Researcher: The target is a bacterial thioredoxin-dependent peroxiredoxin, an enzyme that reduces peroxides. Its sequence is: MSEPPVLPDFELPATGNQRFRLSAFKGHPFVLYFYPKDNTPGCTDQGMQFRDLHKEFTKLKVAVFGVSRDSVAAHEKFKAKFGFPFELLSDEDEEICQGFAVIKMKNMYGKKVRGIERSTFVIDRTGRIAREWRGVKVPGHAQEVLDFVKSAGL

The starting design is a 73-residue minibinder: QEKEFSPEQRAERAAYMQQFQDAFDKNKPDYIRLAKERGLSDEEIAGILKYFIYYSDDPSVEAFEALLNELLN

A model of the two together, with the target as the first chain:
């Protein structure tokens, strides 16, 4: 099999008093980026970079969504504070984070710490992962995603 | 790598990152004192500070102390 599988459908609460449903995006490619926590320095920088490139994603008809384990209420504050033009999805139960395999365990001083490994997925119009990045370092990343989207024929 | 960002956009992000770094730097002597009180080595302190900076939404000394207590219990 040379083609990645179609993702199982899912639904998450989202900013803008709405819910995200994967199946509603059939025919419409999008970026789904997973980040550890609202308002941290790296997650703020990453969000601001996707914000500042958002017009370019919109020209290509590619939506952007961020996902973390924060509540929708926390996401609304984060989005409003930094003026994000895209929606943030709330995965408090980690069901979707685990489905994308972005939860990592770190050993810190003999204690296991769970968290989201910063990861980005581009989902094509058929609901398949066209590209993924795991263990993302924020500098240069949002531009790299945009460059991929420009070239990929999604 | 940042060819689509304007100078103004880059400056805004840099200013925000500097504000966060300033808050951490202001409190850093207290973070180090609290970690040393709990017996952490210099290497261990550097590691937990790196973790705290990357994953904390609250640079307060109280938040750092709570992290130490959670990690060391």
């Amino acid at each position: 099999m040379s083609e990645p599988p179609v993702l199982p459908d899912f639904e998450l609460p989202a900013t803008g008093n709405q819910r995200f449903r994967l199946s509603a995006f059939k025919g419409h490619p999008f970026v789904l980026y997973f980040y550890p926590k609202d308002n941290t320095p790296g997650c703020t920088d990453q969000g601001m970079q996707f914000r500042d490139l958002h017009k370019e994603f919109t020209k290509l008809k590619v939506a952007v969504f961020g996902v973390s384990r924060d509540s929708v209420a926390a996401h609304e504050k984060f989005k409003a504070k930094f003026g994000f033009p895209f929606e943030l999805l709330s995965d408090e139960d980690e069901e979707i984070c685990q489905g994308f395999a972005v939860i990592k365990m770190k050993n810190m001083y003999g204690k296991k710490v769970r968290g989201i490994e910063r990861s980005t997925f581009v989902i094509d119009r058929t609901g398949r992962i066209a590209r993924e990045w795991r263990g993302v370092k924020v500098p240069g990343h949002a531009q790299e995603v945009l460059d991929f989207v420009k070239s990929a024929g999604l | 790598q940042e060819k689509e960002f304007s100078p103004e956009q880059r400056a805004e992000r840099a200013a925000y990152m500097q504000q966060f770094q300033d808050a951490f730097d202001k409190n850093k002597p207290d973070y180090i004192r609290l970690a040393k009180e709990r017996g952490l080595s210099d290497e261990e302190i550097a590691g937990i500070l790196k973790y705290f900076i990357y994953y904390s939404d609250d640079p307060s000394v109280e938040a750092f102390e709570a992290l130490l207590n959670e990690l060391l219990n």

Where on the target does it sit?

Modeller: The site spans a helical face including T44, D45, M48, R51 and D52, the loop from P36 to P41, and a patch around M108, Y109 and V113. All structures and outcomes here come from comparing computed models of the complex, and none is measured. Each trial makes substitutions in the template, meaning the best design so far, and is judged against it.

Researcher: What does Y55L+E70D do?

Modeller: Binder Y55, in helix 2, rests on target P36 and hydrogen-bonds to K106, while binder E70, in helix 3, grazes target K111. The pair is predicted to bind more weakly. No reliable pose emerges, so the cause is unclear, and the starting design remains the template.

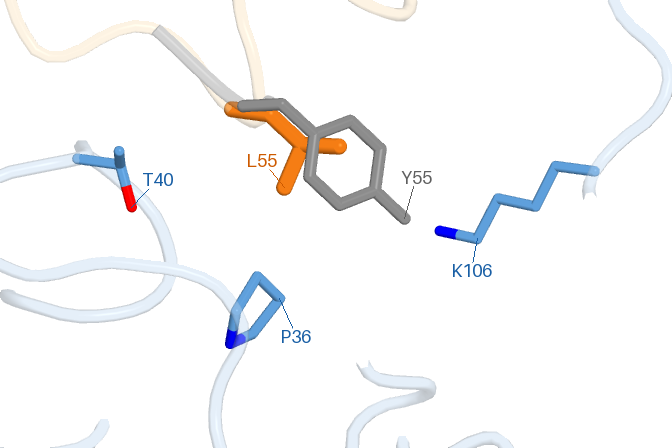
Y55L beside target P36, T40 and K106, with the old side chain gray, the new one orange and target residues blue. In every panel, a dashed line is a polar contact in that particular model; the discussion ignores those that don't recur across predictions.

Researcher: And Q1Y+S56H?

Modeller: Both sit in binder loops, Q1 just reaching target G140 and Q143, and S56 brushing target T40 and P41. This variant is also predicted to bind more weakly. Larger rings may be hard to accommodate, but the pose is too uncertain to tell.

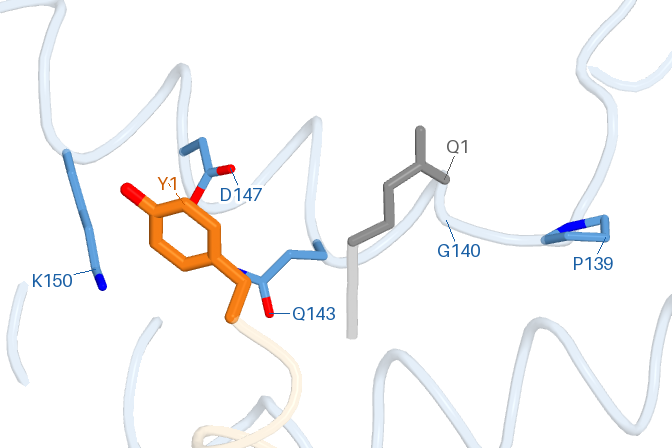
Q1Y near target P139, G140, Q143, D147 and K150.

Researcher: What about E4G+I53F+Y55Q?

Modeller: Binder E4, in the opening loop, lies against target L53 and Q143, with a backbone hydrogen bond to Q143, a salt bridge to K150 and the like charge of E56 nearby. In helix 2, binder I53 skims target P41, and binder Y55 meets target P36 and K106. Together the substitutions are predicted to make the design bind more tightly, and it becomes the template.

Binder F53 now rests on target P41. Binder G4 and Q55 keep only light contacts, and binder I48 leaves target M108. Aromatic rings pack well against proline, which could explain the gain, though no substitution is isolated.

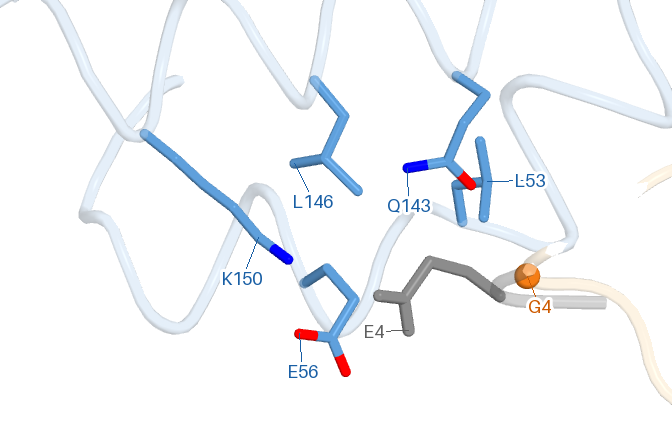
E4G with target L53, E56, Q143 and K150.

Researcher: How does Q9M+E12D+E44Q fare?

Modeller: In binder helix 1, Q9 touches target D52, while E12 lies on target M48 and forms a salt bridge with R51, close to the like-charged D52. Binder E44, in helix 2, meets target Y109 through packing and a backbone hydrogen bond. The result is predicted to bind far more weakly, with no dependable pose. Shortening the acid at binder position 12 may cost packing, but the other substitutions could contribute.

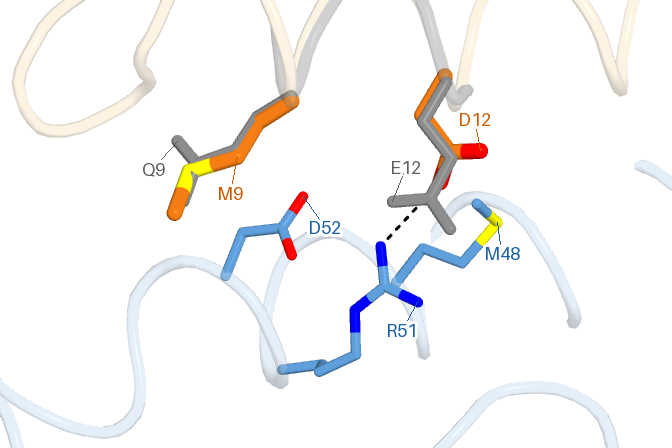
E12D and Q9M facing target M48, R51 and D52.

Researcher: What happens with Y16V+E44M?

Modeller: Binder Y16, in helix 1, sits against target M48 and F82, and binder E44 against target Y109. This design is predicted to bind far more tightly, and both substitutions carry forward.

Binder V16 and M44 keep the same partners, including the backbone hydrogen bond, and binder L71 gains contact with target K111. The contacts hardly explain so large a change. Perhaps compact valine fits the nonpolar patch better than a bulky tyrosine with a polar tip.

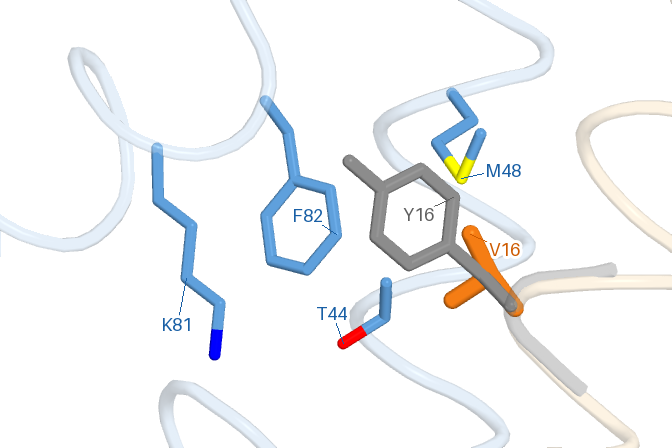
Y16V among target T44, M48, K81 and F82.

Researcher: And M17R+M44I+Q55L?

Modeller: Binder M17, in helix 1, covers target P41, T44 and D45. Binder M44 lies on target Y109, and binder Q55 grazes target P36, K37 and T40. The combination is predicted to bind far more weakly.

Binder R17 only brushes target D45. Binder I44 still touches target Y109 but loses the hydrogen bond, while binder L55 settles on target P36. Lost methionine packing at position 17 is a plausible cause, since a nearby opposite charge need not compensate for a poor fit.

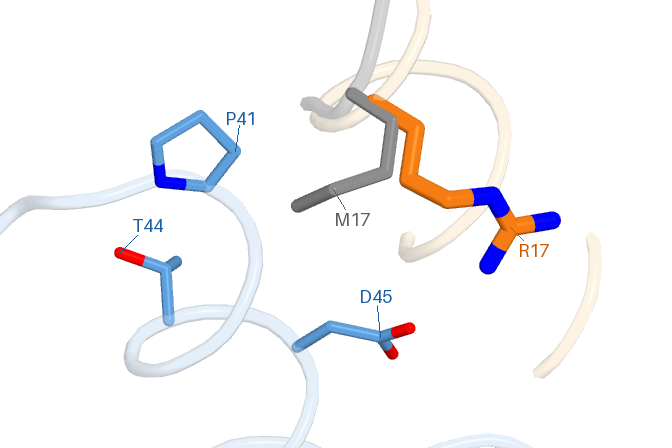
M17R beside target P41, T44 and D45.

Researcher: What does F5R do alone?

Modeller: Binder F5, in the opening loop, lies across target Q49, D52 and L53. With arginine there, the design is predicted to bind far more weakly.

Binder R5 keeps only target L53. Binder E12 also moves off target M48 and D52, and binder R13 loses its salt bridge to target D45, although binder Y54 gains target G42. The flat ring probably helps seat the neighbouring helix as well as covering its own patch.

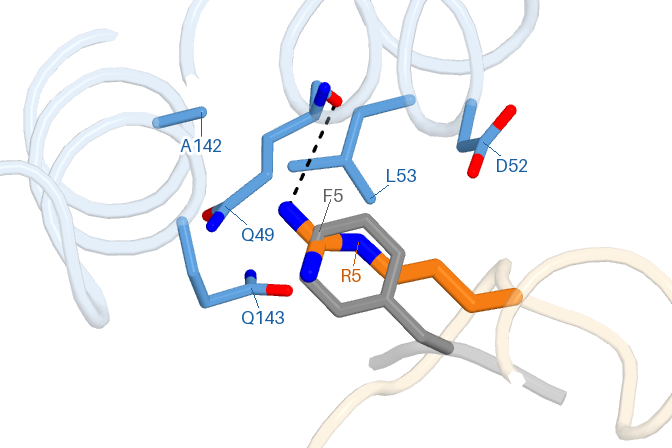
F5R with target Q49, D52, L53 and Q143.

Researcher: How about Q9N+F20S?

Modeller: Binder Q9 touches target D52, and binder F20, further along helix 1, nestles against target N39, T40, P41 and T44. This pair is predicted to bind far more weakly too.

Binder N9 retains its partner, but binder S20 reaches only target P41. Binder E12 and R13 lose the same contacts as with F5R, despite a new backbone hydrogen bond between binder G4 and target D52. Serine likely leaves the ring's space unfilled, though its effect is not separated from Q9N.

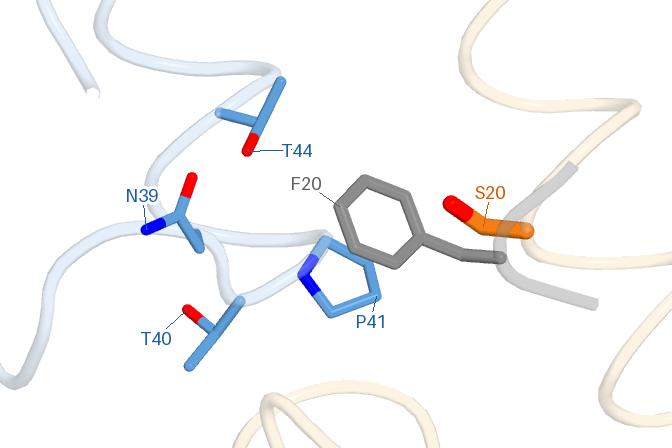
F20S against target N39, T40, P41 and T44.

Researcher: What comes of M44E+N73Q?

Modeller: Binder M44 rests on target Y109, and the binder's terminal N73 skims target K111. The variant is predicted to bind about as tightly as the template, which stays.

Binder E44 still lies on target Y109, without the backbone hydrogen bond, and binder Q73 remains peripheral. Since restoring glutamate costs little here, Y16V probably supplied most of the gain from Y16V+E44M.

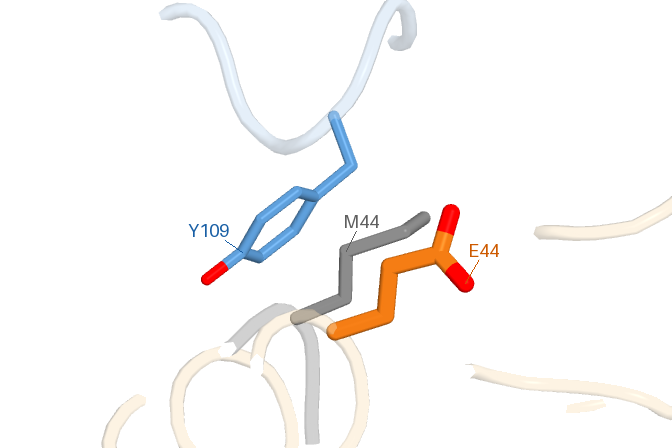
M44E next to target Y109.

Researcher: And Y54E?

Modeller: Binder Y54, in helix 2, makes only glancing contact with target T40 and P41. The glutamate version is predicted to bind more tightly and becomes the template.

Binder E54 touches the same residues just as lightly. The gain belongs to this substitution, but the contacts do not explain it.

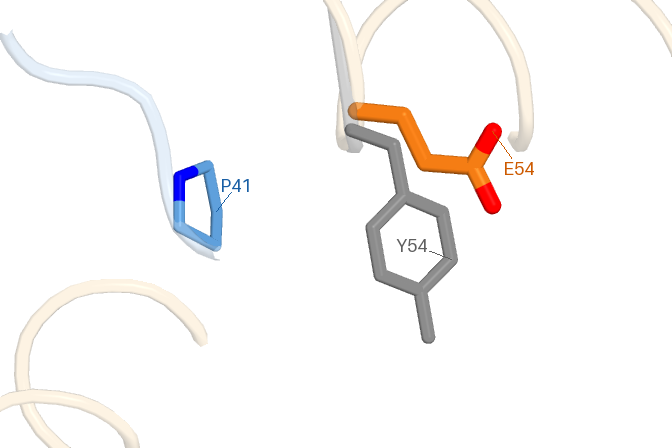
Y54E near target P41.

Researcher: What about Y51R+F53H+E70K?

Modeller: In binder helix 2, Y51 covers target M108 and V113, and F53 covers target P41. Binder E70 grazes target K111. With these substitutions the design is predicted to bind more weakly.

Binder R51 and K70 keep their predecessors' partners, but binder H53 scarcely reaches target P41, and binder M44 loses its hydrogen bond to target Y109. That fits a preference for a nonpolar ring on the proline, without isolating it.

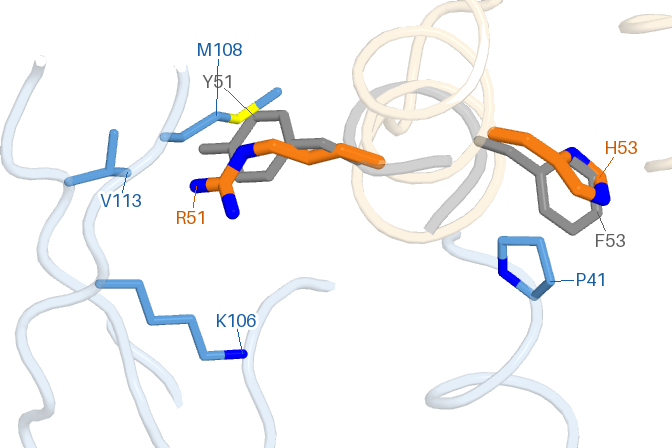
Y51R and F53H with target P41, K106, M108 and V113.

Researcher: How does F20R+Q55I compare?

Modeller: Binder F20 sits against target N39, T40, P41 and T44, while binder Q55 brushes target P36, K37 and T40. This variant is predicted to bind far more weakly.

Binder R20 stays on target P41 and hydrogen-bonds to the backbone of N39, but gives up the ring's other packing. Binder I55 makes only light contact, and binder Y51 leaves target V113. The new hydrogen bond seems a poor trade for broad aromatic contact.

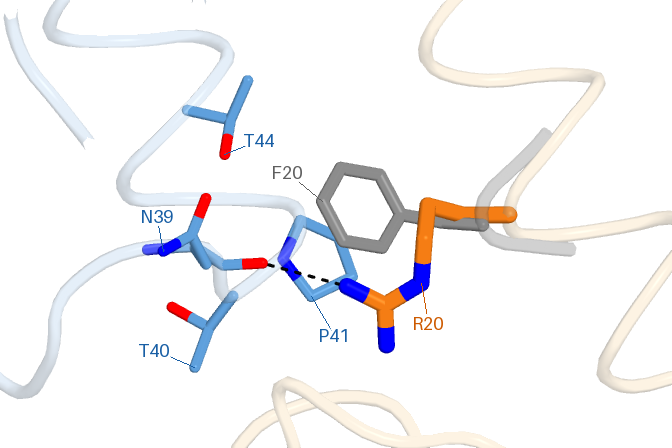
F20R beside target N39, T40, P41 and T44.

Researcher: What does G4R do?

Modeller: Binder G4 lies at the fringe of target L53 and Q143. Predicted binding is essentially unchanged, so the template keeps glycine. Binder R4 merely grazes target Q143, suggesting that this position has room for a long side chain but gains little from it.

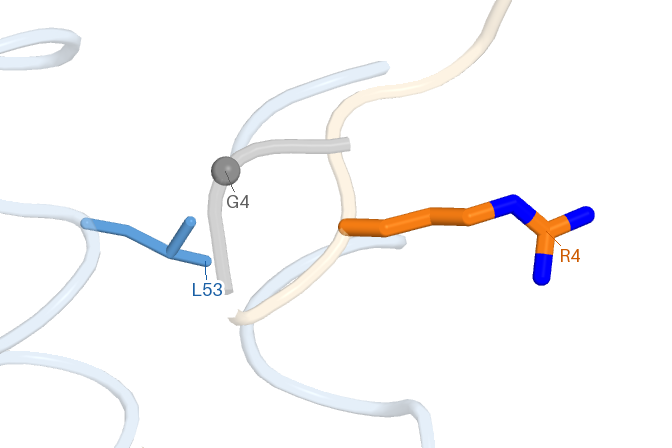
G4R near target L53.

Researcher: And R13T?

Modeller: Binder R13, in helix 1, forms salt bridges with target D45 and D52 and lies along M48 and Q49. The threonine variant is predicted to bind far more weakly, and its placement is uncertain. Being short and neutral, threonine presumably replaces neither arginine's charge pairing nor the packing of its long stem.

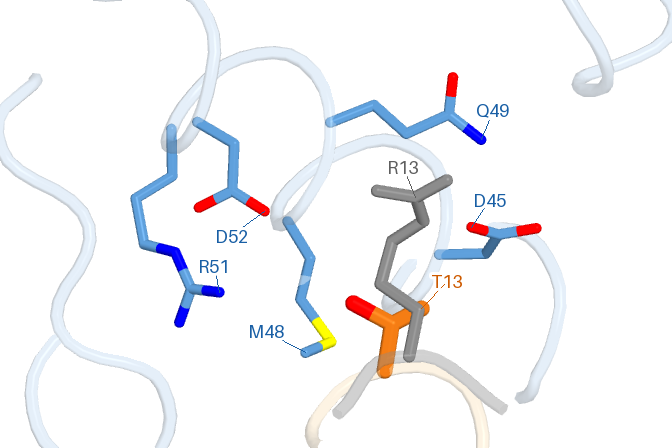
R13T facing target D45, M48, Q49 and D52.

Researcher: What happens with E12F+E70R?

Modeller: Binder E12 pairs with target R51 and rests on M48, while binder E70 skims target K111. This design is likewise predicted to bind far more weakly. There is no trustworthy pose to inspect. Phenylalanine cannot form the salt bridge, a likely cost, though the charge reversal at binder position 70 may matter too.

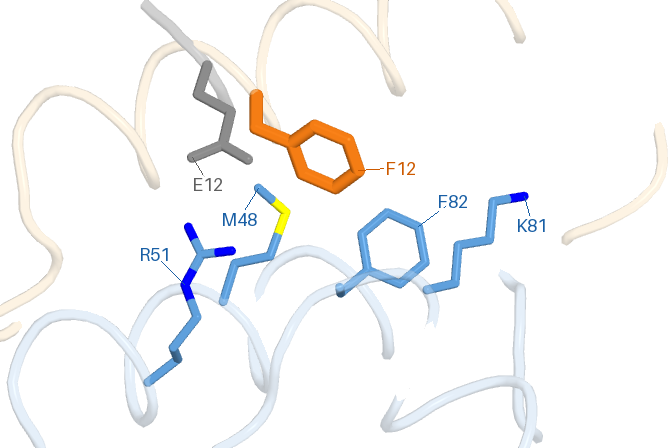
E12F among target M48, R51, K81 and F82.

Researcher: And E12D+D57Y?

Modeller: Binder E12 has those same partners, and binder D57, in a loop, lies against target K37 and N39. The pair is predicted to bind far more weakly.

Binder D12 keeps the salt bridge but loses target M48. Binder Y57 abandons the old partners and only brushes target T40, P41 and M108. In binder helix 2, M44 loses its hydrogen bond, Y51 leaves target V113 and F53 leaves target P41, while binder L67 and E70 move onto target M108. The binder appears to shift, and either substitution could be responsible.

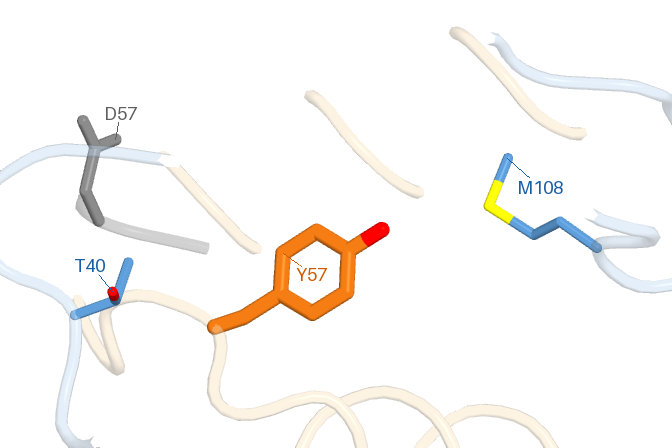
D57Y with target T40 and M108, the old binder laid onto the new pose.

Researcher: What about F20R+L71F?

Modeller: Binder F20 covers target N39, T40, P41 and T44, and binder L71, in helix 3, touches target M108. The resulting design is predicted to bind far more weakly.

Binder R20 keeps target P41 and hydrogen-bonds to T44 and the N39 backbone, but sits near the positive charge of target K81. Binder F71 reaches target M108 and K111, and binder M44 loses its hydrogen bond. Every variant replacing binder F20 fares poorly, which points to the missing ring, although each carries another substitution.

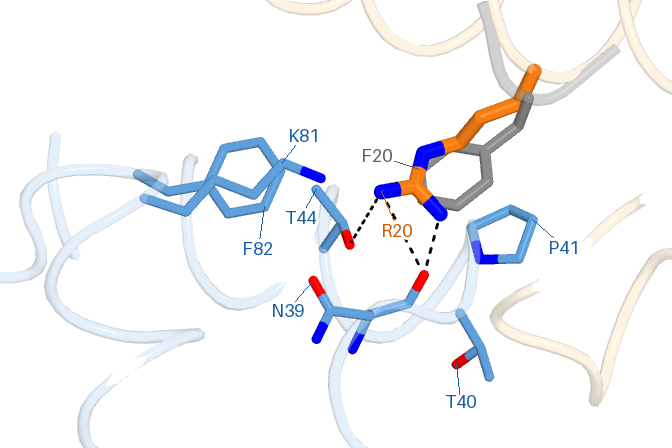
F20R with target N39, T40, P41, T44 and K81.

Researcher: Which design ranks best overall?

Modeller: The one carrying E4G+Y16V+E44M+I53F+Y54E+Y55Q, which has a confidently modelled interface and is predicted to bind far more tightly than the start. Its sequence is: QEKGFSPEQRAERAAVMQQFQDAFDKNKPDYIRLAKERGLSDEMIAGILKYFFEQSDDPSVEAFEALLNELLN

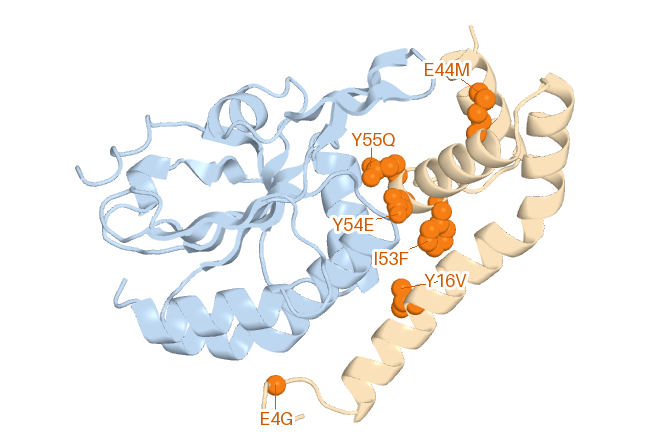
The whole final complex, with the target pale blue, the binder pale orange and side chains that differ from the start as orange spheres.

Researcher: What does this target want from a binder?

Modeller: The predictions most clearly favor an aromatic ring at binder position 5, over target Q49, D52 and L53, and arginine at binder position 13, bridging target D45 and D52. They also prefer glutamate to tyrosine at binder position 54, for no evident reason.

Combined substitutions give less direct support for surrounding target P41 with binder M17, F20 and F53, placing compact V16 against target M48 and F82, and keeping binder E12, an acid long enough to reach both target R51 and M48. Binder Y51, D57 and L71 add packing whose separate value is unresolved, while binder positions 4 and 44 tolerate some variety.

The predictions argue against shortening binder residues 12 and 13, and against putting charged or polar side chains at 5, 17, 20 or 53, even where they offer new hydrogen bonds.